# Minibinder replacements against UPF0248 protein DRP03_01165

The starting design was a 64-residue minibinder that laid two helices across strands, loops and a short helical segment of its target, UPF0248 protein DRP03_01165 from Candidatus Aenigmatarchaeota archaeon.

Target: MVYNTINKLKWTNKLGRCKIIFVHRGATNNIKTISGDQITEVRKTYFCYKSNGKETFIPYHRVKMIKIDGRVIWKRLRRSG

Starting binder: SFGDYLMYRIQDLIDRNVEAGGNAEVSRIIRQLFSFIERSEFEGIPIDEREAEALIARADRILQ

The two are predicted to dock like this:
Amino acid sequence: MVYNTINKLKWTNKLGRCKIIFVHRGATNNIKTISGDQITEVRKTYFCYKSNGKETFIPYHRVKMIKIDGRVIWKRLRRSG
Amino acid sequence: SFGDYLMYRIQDLIDRNVEAGGNAEVSRIIRQLFSFIERSEFEGIPIDEREAEALIARADRILQ
């Protein structure tokens, strides 16, 4: 579960070493990557990040992959809900 | 389920709010709608569908 992974990284102070890859924008199927340093809030159903002074909500089902130090630690399987 | 529908509408509002430059009232509505989902999923409290639809309609109006 994405929440458990991100929350664990937060609790263990490892967010700064991670990259989160997710679907971004409703108009296109673009993939965006952020550093865990950009995360401002972690809730059970979404996280928020800040970029260029703007806050963005990312529901966990948009997350495709989480890496730490370049290694994949979580990856969405096909047809995951 | 209404929860699945609500999540779909929340995602639509998120994307539209980003394109609009990030309206604070819409952000507040999004957080409130998420809280309905969280309470339903983790506390078993049914979503008040009329309240959720009213909030969605208000956000739609702002982003029009």
């Amino acid at each position: 579960m994405v929440y458990n992974t991100i929350n664990k990284l937060k609790w263990t102070n490892k967010l700064g070493r991670c990259k989160i890859i997710f679907v971004h924008r409703g108009a296109t199927n673009n993939i965006k990557t952020i550093s865990g340093d950009q995360i401002t809030e972690v809730r059970k159903t979404y996280f928020c990040y800040k970029s260029n002074g703007k806050e963005t909500f990312i529901p966990y089902h948009r997350v495709k992959m989480i890496k730490i130090d370049g290694r994949v630690i979580w990856k969405r399987l096909r047809r995951s809900g | 389920s209404f929860g699945d529908y609500l999540m779909y509408r929340i995602q639509d509002l998120i994307d539209r709010n980003v394109e609009a430059g990030g309206n604070a009232e819409v952000s507040r509505i999004i957080r409130q709608l998420f809280s309905f989902i969280e309470r339903s999923e983790f506390e078993g409290i049914p979503i008040d569908e009329r309240e959720a639809e009213a909030l969605i309609a208000r956000a739609d109006r702002i982003l029009q």

The binder's Ile14, Ile30 and Phe34 gathered around target Phe57. Helix 1 also reached the target's Arg25, His61 and Arg62, while helix 2 formed salt bridges with its Glu41, Arg43 and Glu55.

All structures and effects here were computed by modelling the interface, not measured. Each mutant was built on and compared with the template, the best design up to that point.

## 1. Gln11Asp

With Gln11Asp, the modelled interaction got much stronger. Glutamine had hydrogen-bonded to target His61 and rested against Arg62. Aspartate kept that bond and added a salt bridge and a backbone hydrogen bond with Arg62, suggesting that negative charge suited this basic patch. The mutant became the template.

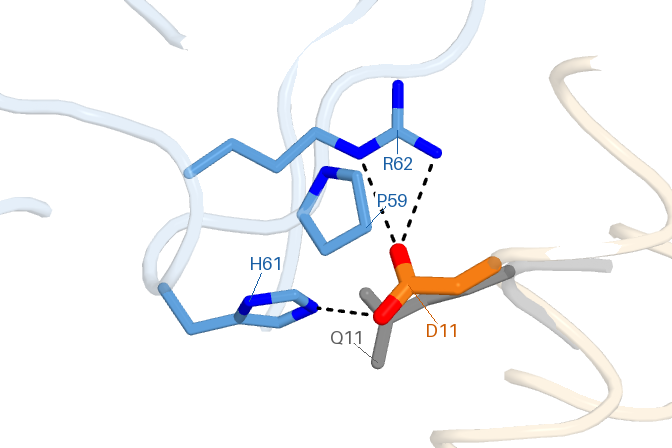
Gln11Asp beside target Pro59, His61 and Arg62, with the old side chain gray, the new one orange and target residues blue. Throughout, dashed lines are the polar contacts of just the one model drawn; only those that persist from model to model count as bonds in the text.

## 2. Asp15Tyr

Asp15Tyr gave a far poorer predicted binder. Aspartate had bridged target Arg25 and Arg62, whereas neutral tyrosine only leaned on Arg25. Binder Asp11 also lost its backbone bond with Arg62. Here the ring apparently could not compensate.

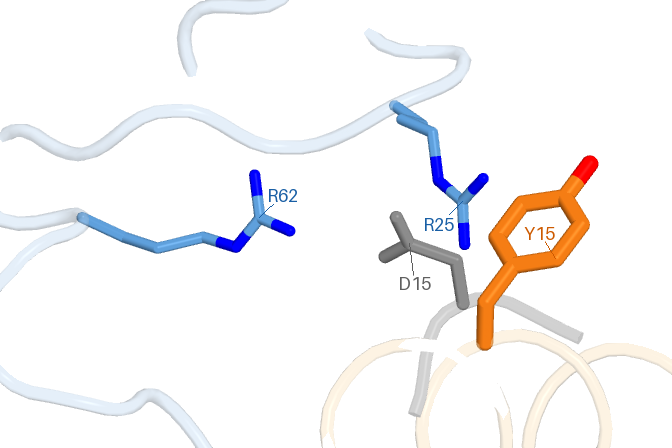
Asp15Tyr with target Arg25 and Arg62.

## 3. Asp12Glu, Val18Glu, Gly22Tyr

Together, Asp12Glu, Val18Glu and Gly22Tyr were predicted to be tolerated, with little change. Glu18 hydrogen-bonded to target His24, Tyr22 reached the target's Lys54 and Thr56, and position 12 still lacked a lasting partner. The added contacts did not explain the flat result, and the template stayed.

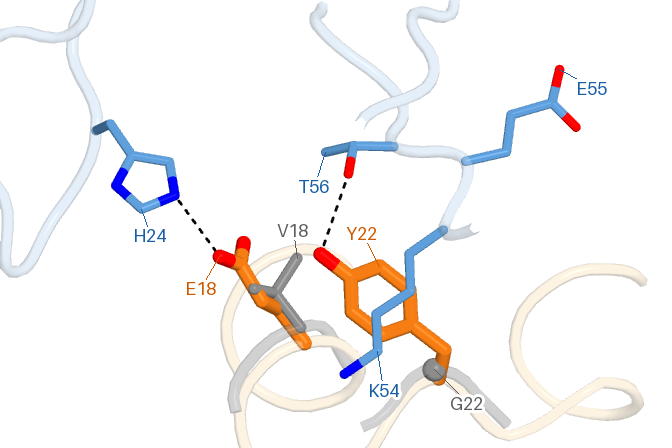
Gly22Tyr and Val18Glu near target His24, Lys54, Glu55 and Thr56.

## 4. Ile14Lys, Ser27Asn, Ile30Met

Combining Ile14Lys, Ser27Asn and Ile30Met was predicted to be severely damaging. All three original residues had touched target Phe57, and the mutant could not be placed reliably. A charged lysine in this hydrophobic cluster was a plausible but untested cause.

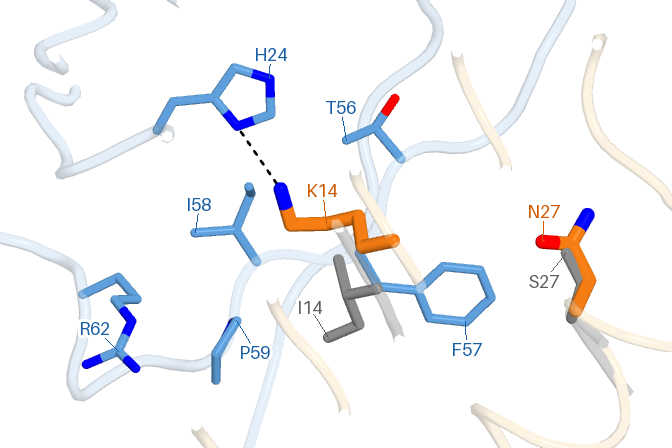
Ile14Lys and Ser27Asn near target Phe57, Pro59 and their neighbours.

## 5. Phe34Tyr, Glu38Arg, Glu41Arg

The modelled interaction got much weaker with Phe34Tyr, Glu38Arg and Glu41Arg, and the binding position became uncertain. Phe34 had nestled against target Tyr46, Phe57 and Pro59, while Glu38 had paired with target Arg43. Reversing that charge may have caused repulsion, though no replacement was isolated.

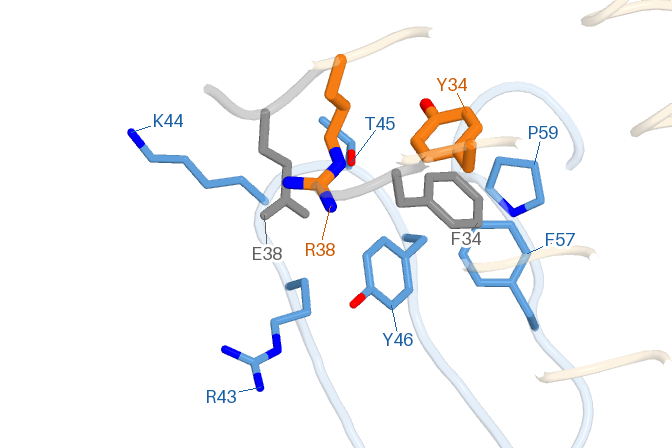
Phe34Tyr and Glu38Arg beside target Arg43, Tyr46, Phe57 and Pro59.

## 6. Gly21Trp, Phe34Ile, Glu38Trp

Gly21Trp, Phe34Ile and Glu38Trp made a much poorer predicted binder, with no dependable docking geometry. They removed an aromatic ring, the acid facing target Arg43, and a loop glycine that had made a backbone bond with target Lys54. Any of these could have mattered.

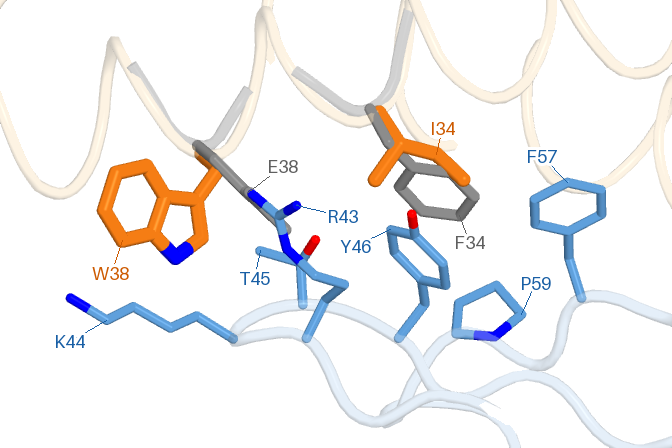
Glu38Trp and Phe34Ile, overlaid on the template's pose, near target Arg43, Thr45, Tyr46 and Phe57.

## 7. Glu38Asp

Glu38Asp was predicted to be highly damaging. Glutamate had formed a salt bridge with target Arg43 and a hydrogen bond with Thr45. Aspartate, equally charged but one carbon shorter, merely grazed target Lys44 and Thr45, so reach appeared essential.

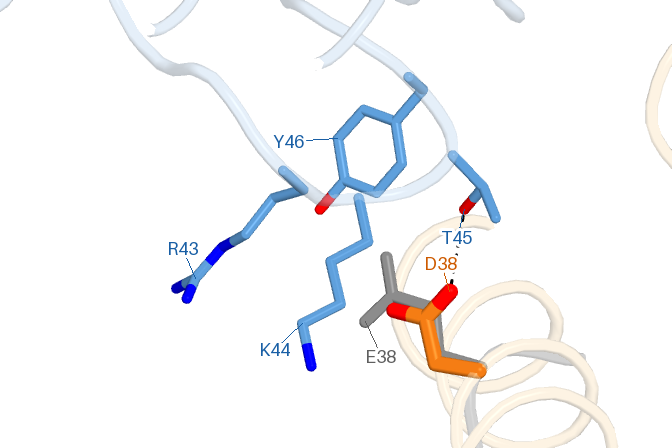
Glu38Asp with target Arg43, Lys44, Thr45 and Tyr46.

## 8. Val18Leu

Val18Leu left the modelled interaction essentially unchanged. Valine had brushed target Thr56, and the larger leucine only skimmed His24, Lys54 and Thr56. Extra hydrophobic bulk seemed to offer little at this polar edge, and it was not kept.

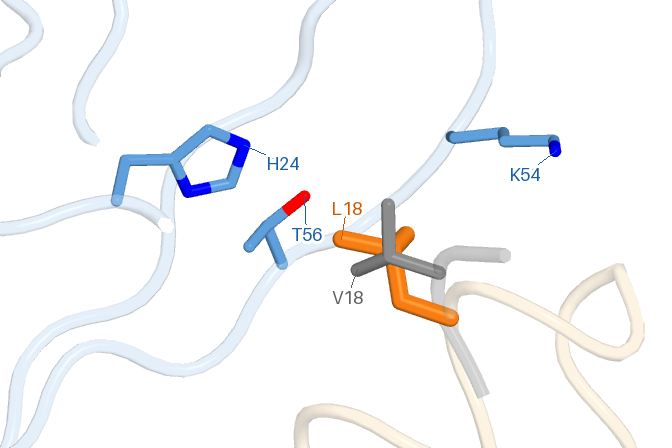
Val18Leu near target His24, Lys54 and Thr56.

## 9. Asp15Ser

After Asp15Ser, the modelled interaction was far weaker. Serine traded salt bridges with target Arg25 and Arg62 for a hydrogen bond to Arg62. It probably offered too little in place of the charge, although binder Asp11 gained packing against target His61.

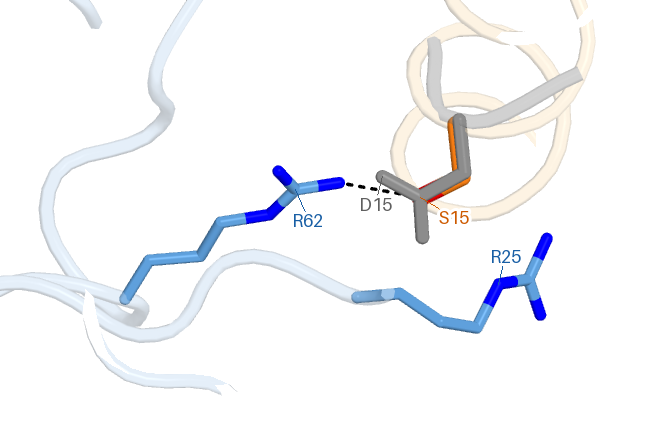
Asp15Ser with target Arg25 and Arg62.

## 10. Asp12Glu, Asn17Tyr, Gly22Tyr

Asp12Glu, Asn17Tyr and Gly22Tyr produced a better predicted binder, which became the template. None of these positions had held a steady contact. Now Tyr17 lay against target Phe57 and hydrogen-bonded to the Glu55 backbone, while Tyr22 covered target Lys54 and Glu55. Comparison with mutant 3 pointed to Tyr17, though the two also differed at position 18.

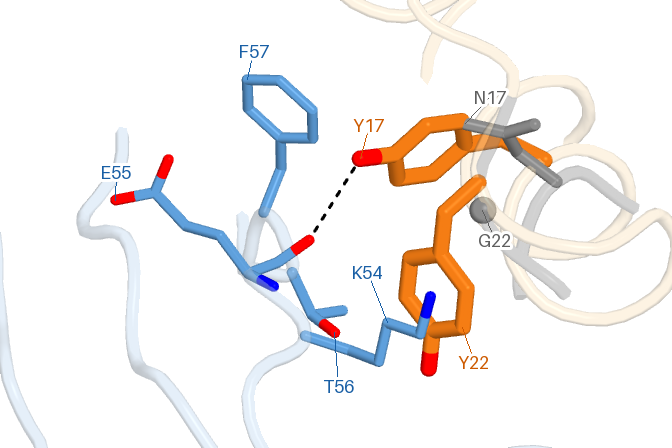
Gly22Tyr and Asn17Tyr along target Lys54, Glu55, Thr56 and Phe57.

## 11. Met7Phe, Glu38Gln, Glu41Ser

The set Met7Phe, Glu38Gln and Glu41Ser was predicted to be very damaging. Phe7 added target Thr45 and Pro59 to methionine's contact with His61, and binder position 41 lost only a marginal touch. Uncharged Gln38 gave up the bonds to target Arg43 and Thr45, the likeliest cause.

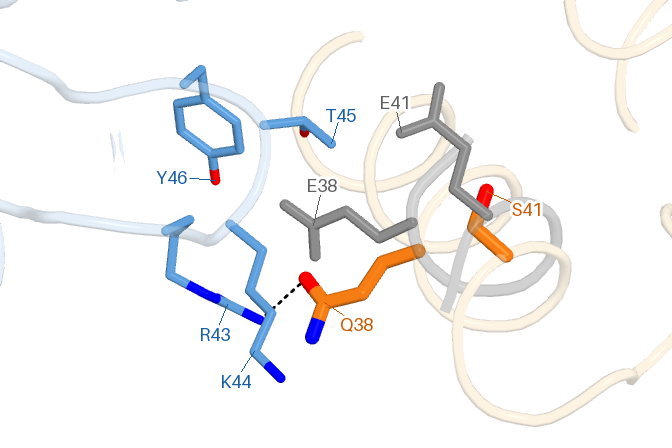
Glu38Gln and Glu41Ser near target Arg43, Lys44, Thr45 and Tyr46.

## 12. Tyr17Phe, Glu19Lys, Arg31Ile

Tyr17Phe, Glu19Lys and Arg31Ile greatly weakened the modelled interaction. Phe17 and Ile31 still met target Phe57, but the tyrosine's hydrogen bond and the arginine's salt bridges with target Glu41 and Glu55 were gone. Binder Tyr22 lost its packing too, and position 19 had no steady partner either way. Hydrophobic contact alone seemed insufficient.

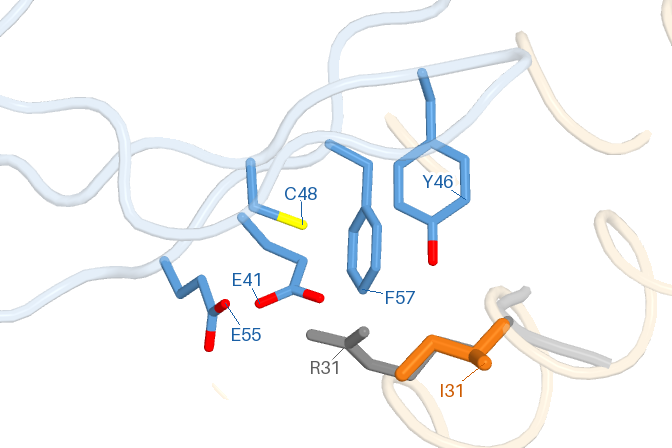
Arg31Ile among target Glu41, Tyr46, Cys48, Glu55 and Phe57.

## 13. Glu38Leu

Glu38Leu yielded a far poorer predicted binder. Leucine settled against target Lys44 and Thr45 but could not reproduce glutamate's salt bridge or hydrogen bonds, and several helix 1 contacts shifted. Packing apparently could not stand in for the carboxylate.

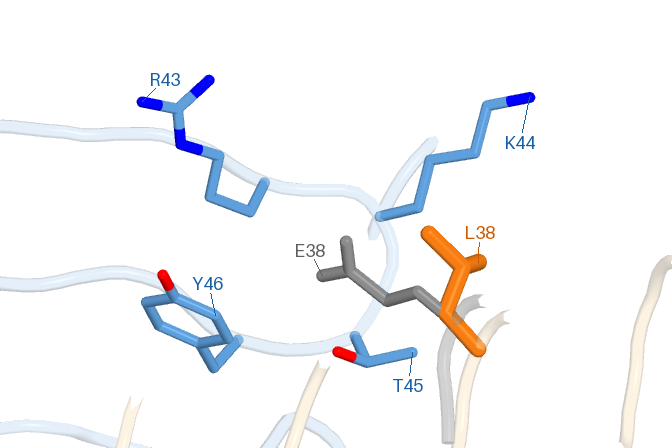
Glu38Leu with target Arg43, Lys44, Thr45 and Tyr46.

## 14. Asp11Arg, Tyr22Gln, Phe42Asp

With Asp11Arg, Tyr22Gln and Phe42Asp, the modelled interaction got considerably weaker. Arg11 lost the bond to target His61 and put a positive charge beside Arg62, its former salt-bridge partner. That may have outweighed new bonds from Gln22 to the target's Glu55 backbone and from Asp42 to its Lys44.

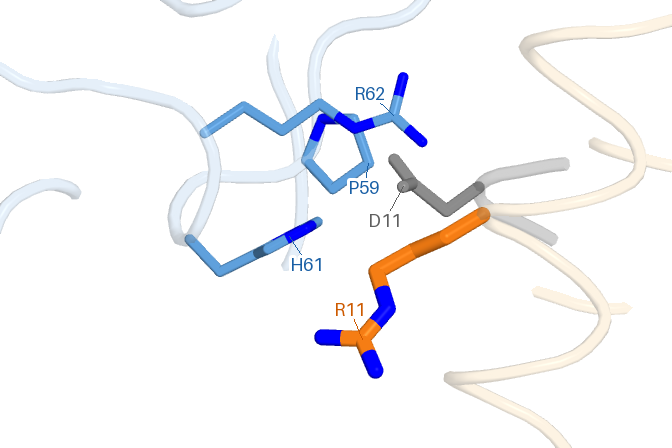
Asp11Arg beside target Pro59, His61 and Arg62.

## 15. Ser27Val, Glu38Ile, Phe42His

Ser27Val, Glu38Ile and Phe42His were predicted to be severely damaging and left the complex poorly defined. Ser27 had touched target Phe57, and Phe42 the target's Met1 and Lys44. Given mutants 7 and 13, losing Glu38 may have been enough.

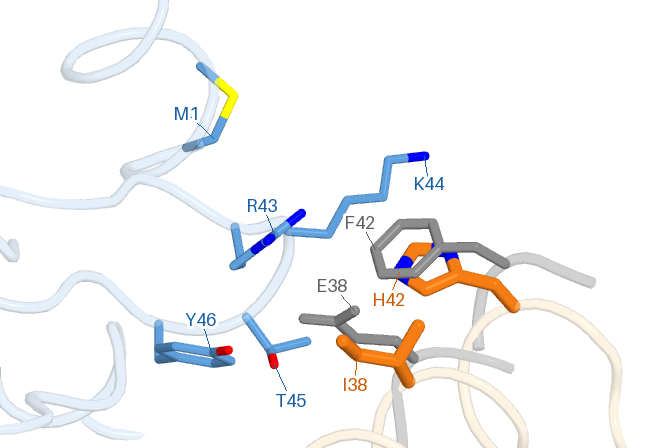
Glu38Ile and Phe42His near target Met1, Arg43, Lys44, Thr45 and Tyr46.

## 16. Asp15Tyr, Val18Glu, Ser27Lys

Asp15Tyr, Val18Glu and Ser27Lys were predicted to be advantageous, and all entered the template. Tyr15 now packed against target His24, Arg25 and Arg62 and bonded to the Arg25 backbone. Glu18 hydrogen-bonded to target His24 and Thr56, and Lys27 added a salt bridge with target Glu55. Binder Asp11 lost its hydrogen bond to target His61.

Binder Glu12, absent from mutant 2, now paired with target Arg25. It may have taken over part of Asp15's role and made room for tyrosine, but no replacement could be credited alone.

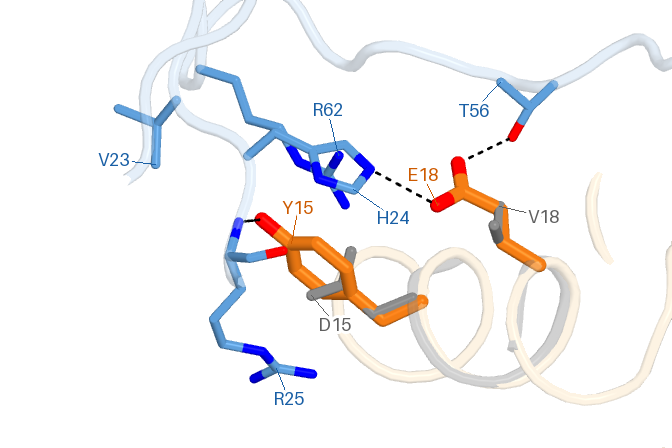
Asp15Tyr and Val18Glu near target Val23, His24, Arg25, Thr56 and Arg62.

## 17. Glu18Gly, Tyr22Leu, Arg31Tyr

The mutant carrying Glu18Gly, Tyr22Leu and Arg31Tyr was a much poorer predicted binder and found no convincing placement. It lacked the side chains that had bonded to target His24 and Thr56, covered Lys54, and bridged Glu41 and Glu55. Glycine may also have loosened helix 1.

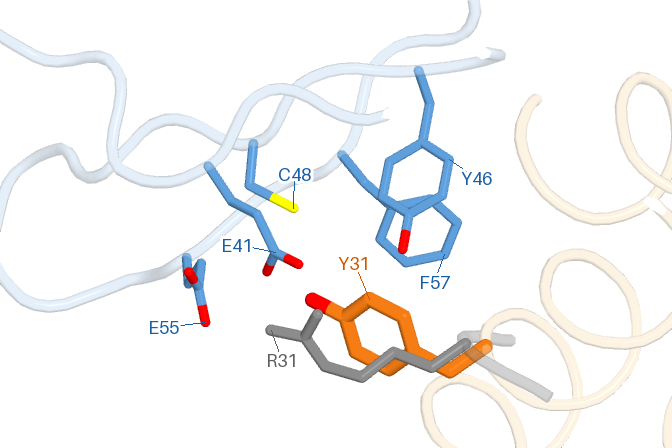
Arg31Tyr among target Glu41, Tyr46, Cys48, Glu55 and Phe57.

## 18. Glu12Phe, Glu18Asp, Glu38Gln

Glu12Phe, Glu18Asp and Glu38Gln made the modelled interaction much weaker. The salt bridges to target Arg25 and Arg43 disappeared, and the shorter Asp18 reached target Thr56 but not His24. Binder Tyr15 also lost most of its contacts, consistent with a dependence on its acidic neighbours.

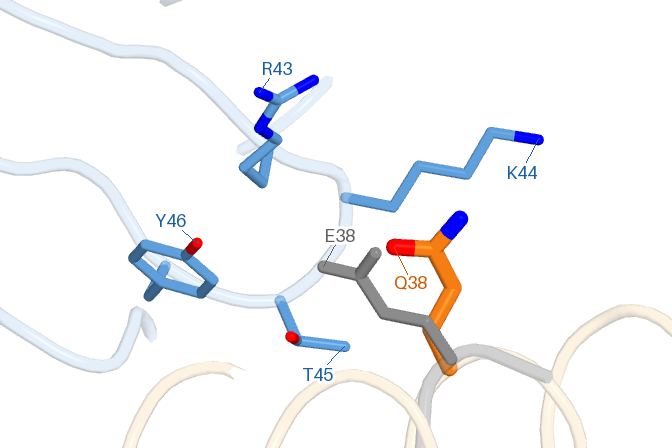
Glu38Gln with target Arg43, Lys44, Thr45 and Tyr46.

## The final design and the target's preferences

Mutant 16 was the best overall, a far better predicted binder than the start, with a confidently modelled interface. It carried Gln11Asp, Asp12Glu, Asp15Tyr, Asn17Tyr, Val18Glu, Gly22Tyr and Ser27Lys.

Final binder: SFGDYLMYRIDELIYRYEEAGYNAEVKRIIRQLFSFIERSEFEGIPIDEREAEALIARADRILQ

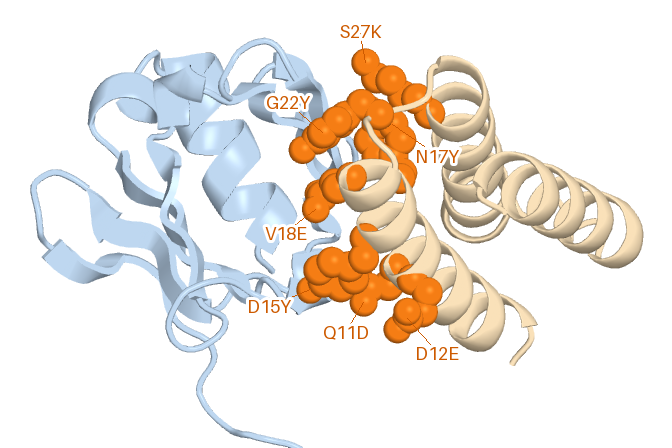
The final complex, with the target pale blue, the binder pale orange and side chains differing from the start as orange spheres.

The predictions favored a hydrophobic centre, with binder Ile14, Tyr17, Ile30 and Phe34 around target Phe57, ringed by complementary charges. Single replacements gave the clearest support to Asp11 facing target Arg62 and Glu38 facing target Arg43. Tyr15 was favored only in a design that also had Glu12 to pair with target Arg25.

Evidence from combined replacements favored binder Arg31 and Lys27 opposite the target's acidic Glu41 and Glu55, Glu18 bonding to target His24 and Thr56, and Tyr22 over target Lys54. The predictions argued against shortening or neutralizing Glu38, removing Asp15 without another acid paired to target Arg25 and, less directly, placing positive charge in the hydrophobic centre or beside the target's arginines.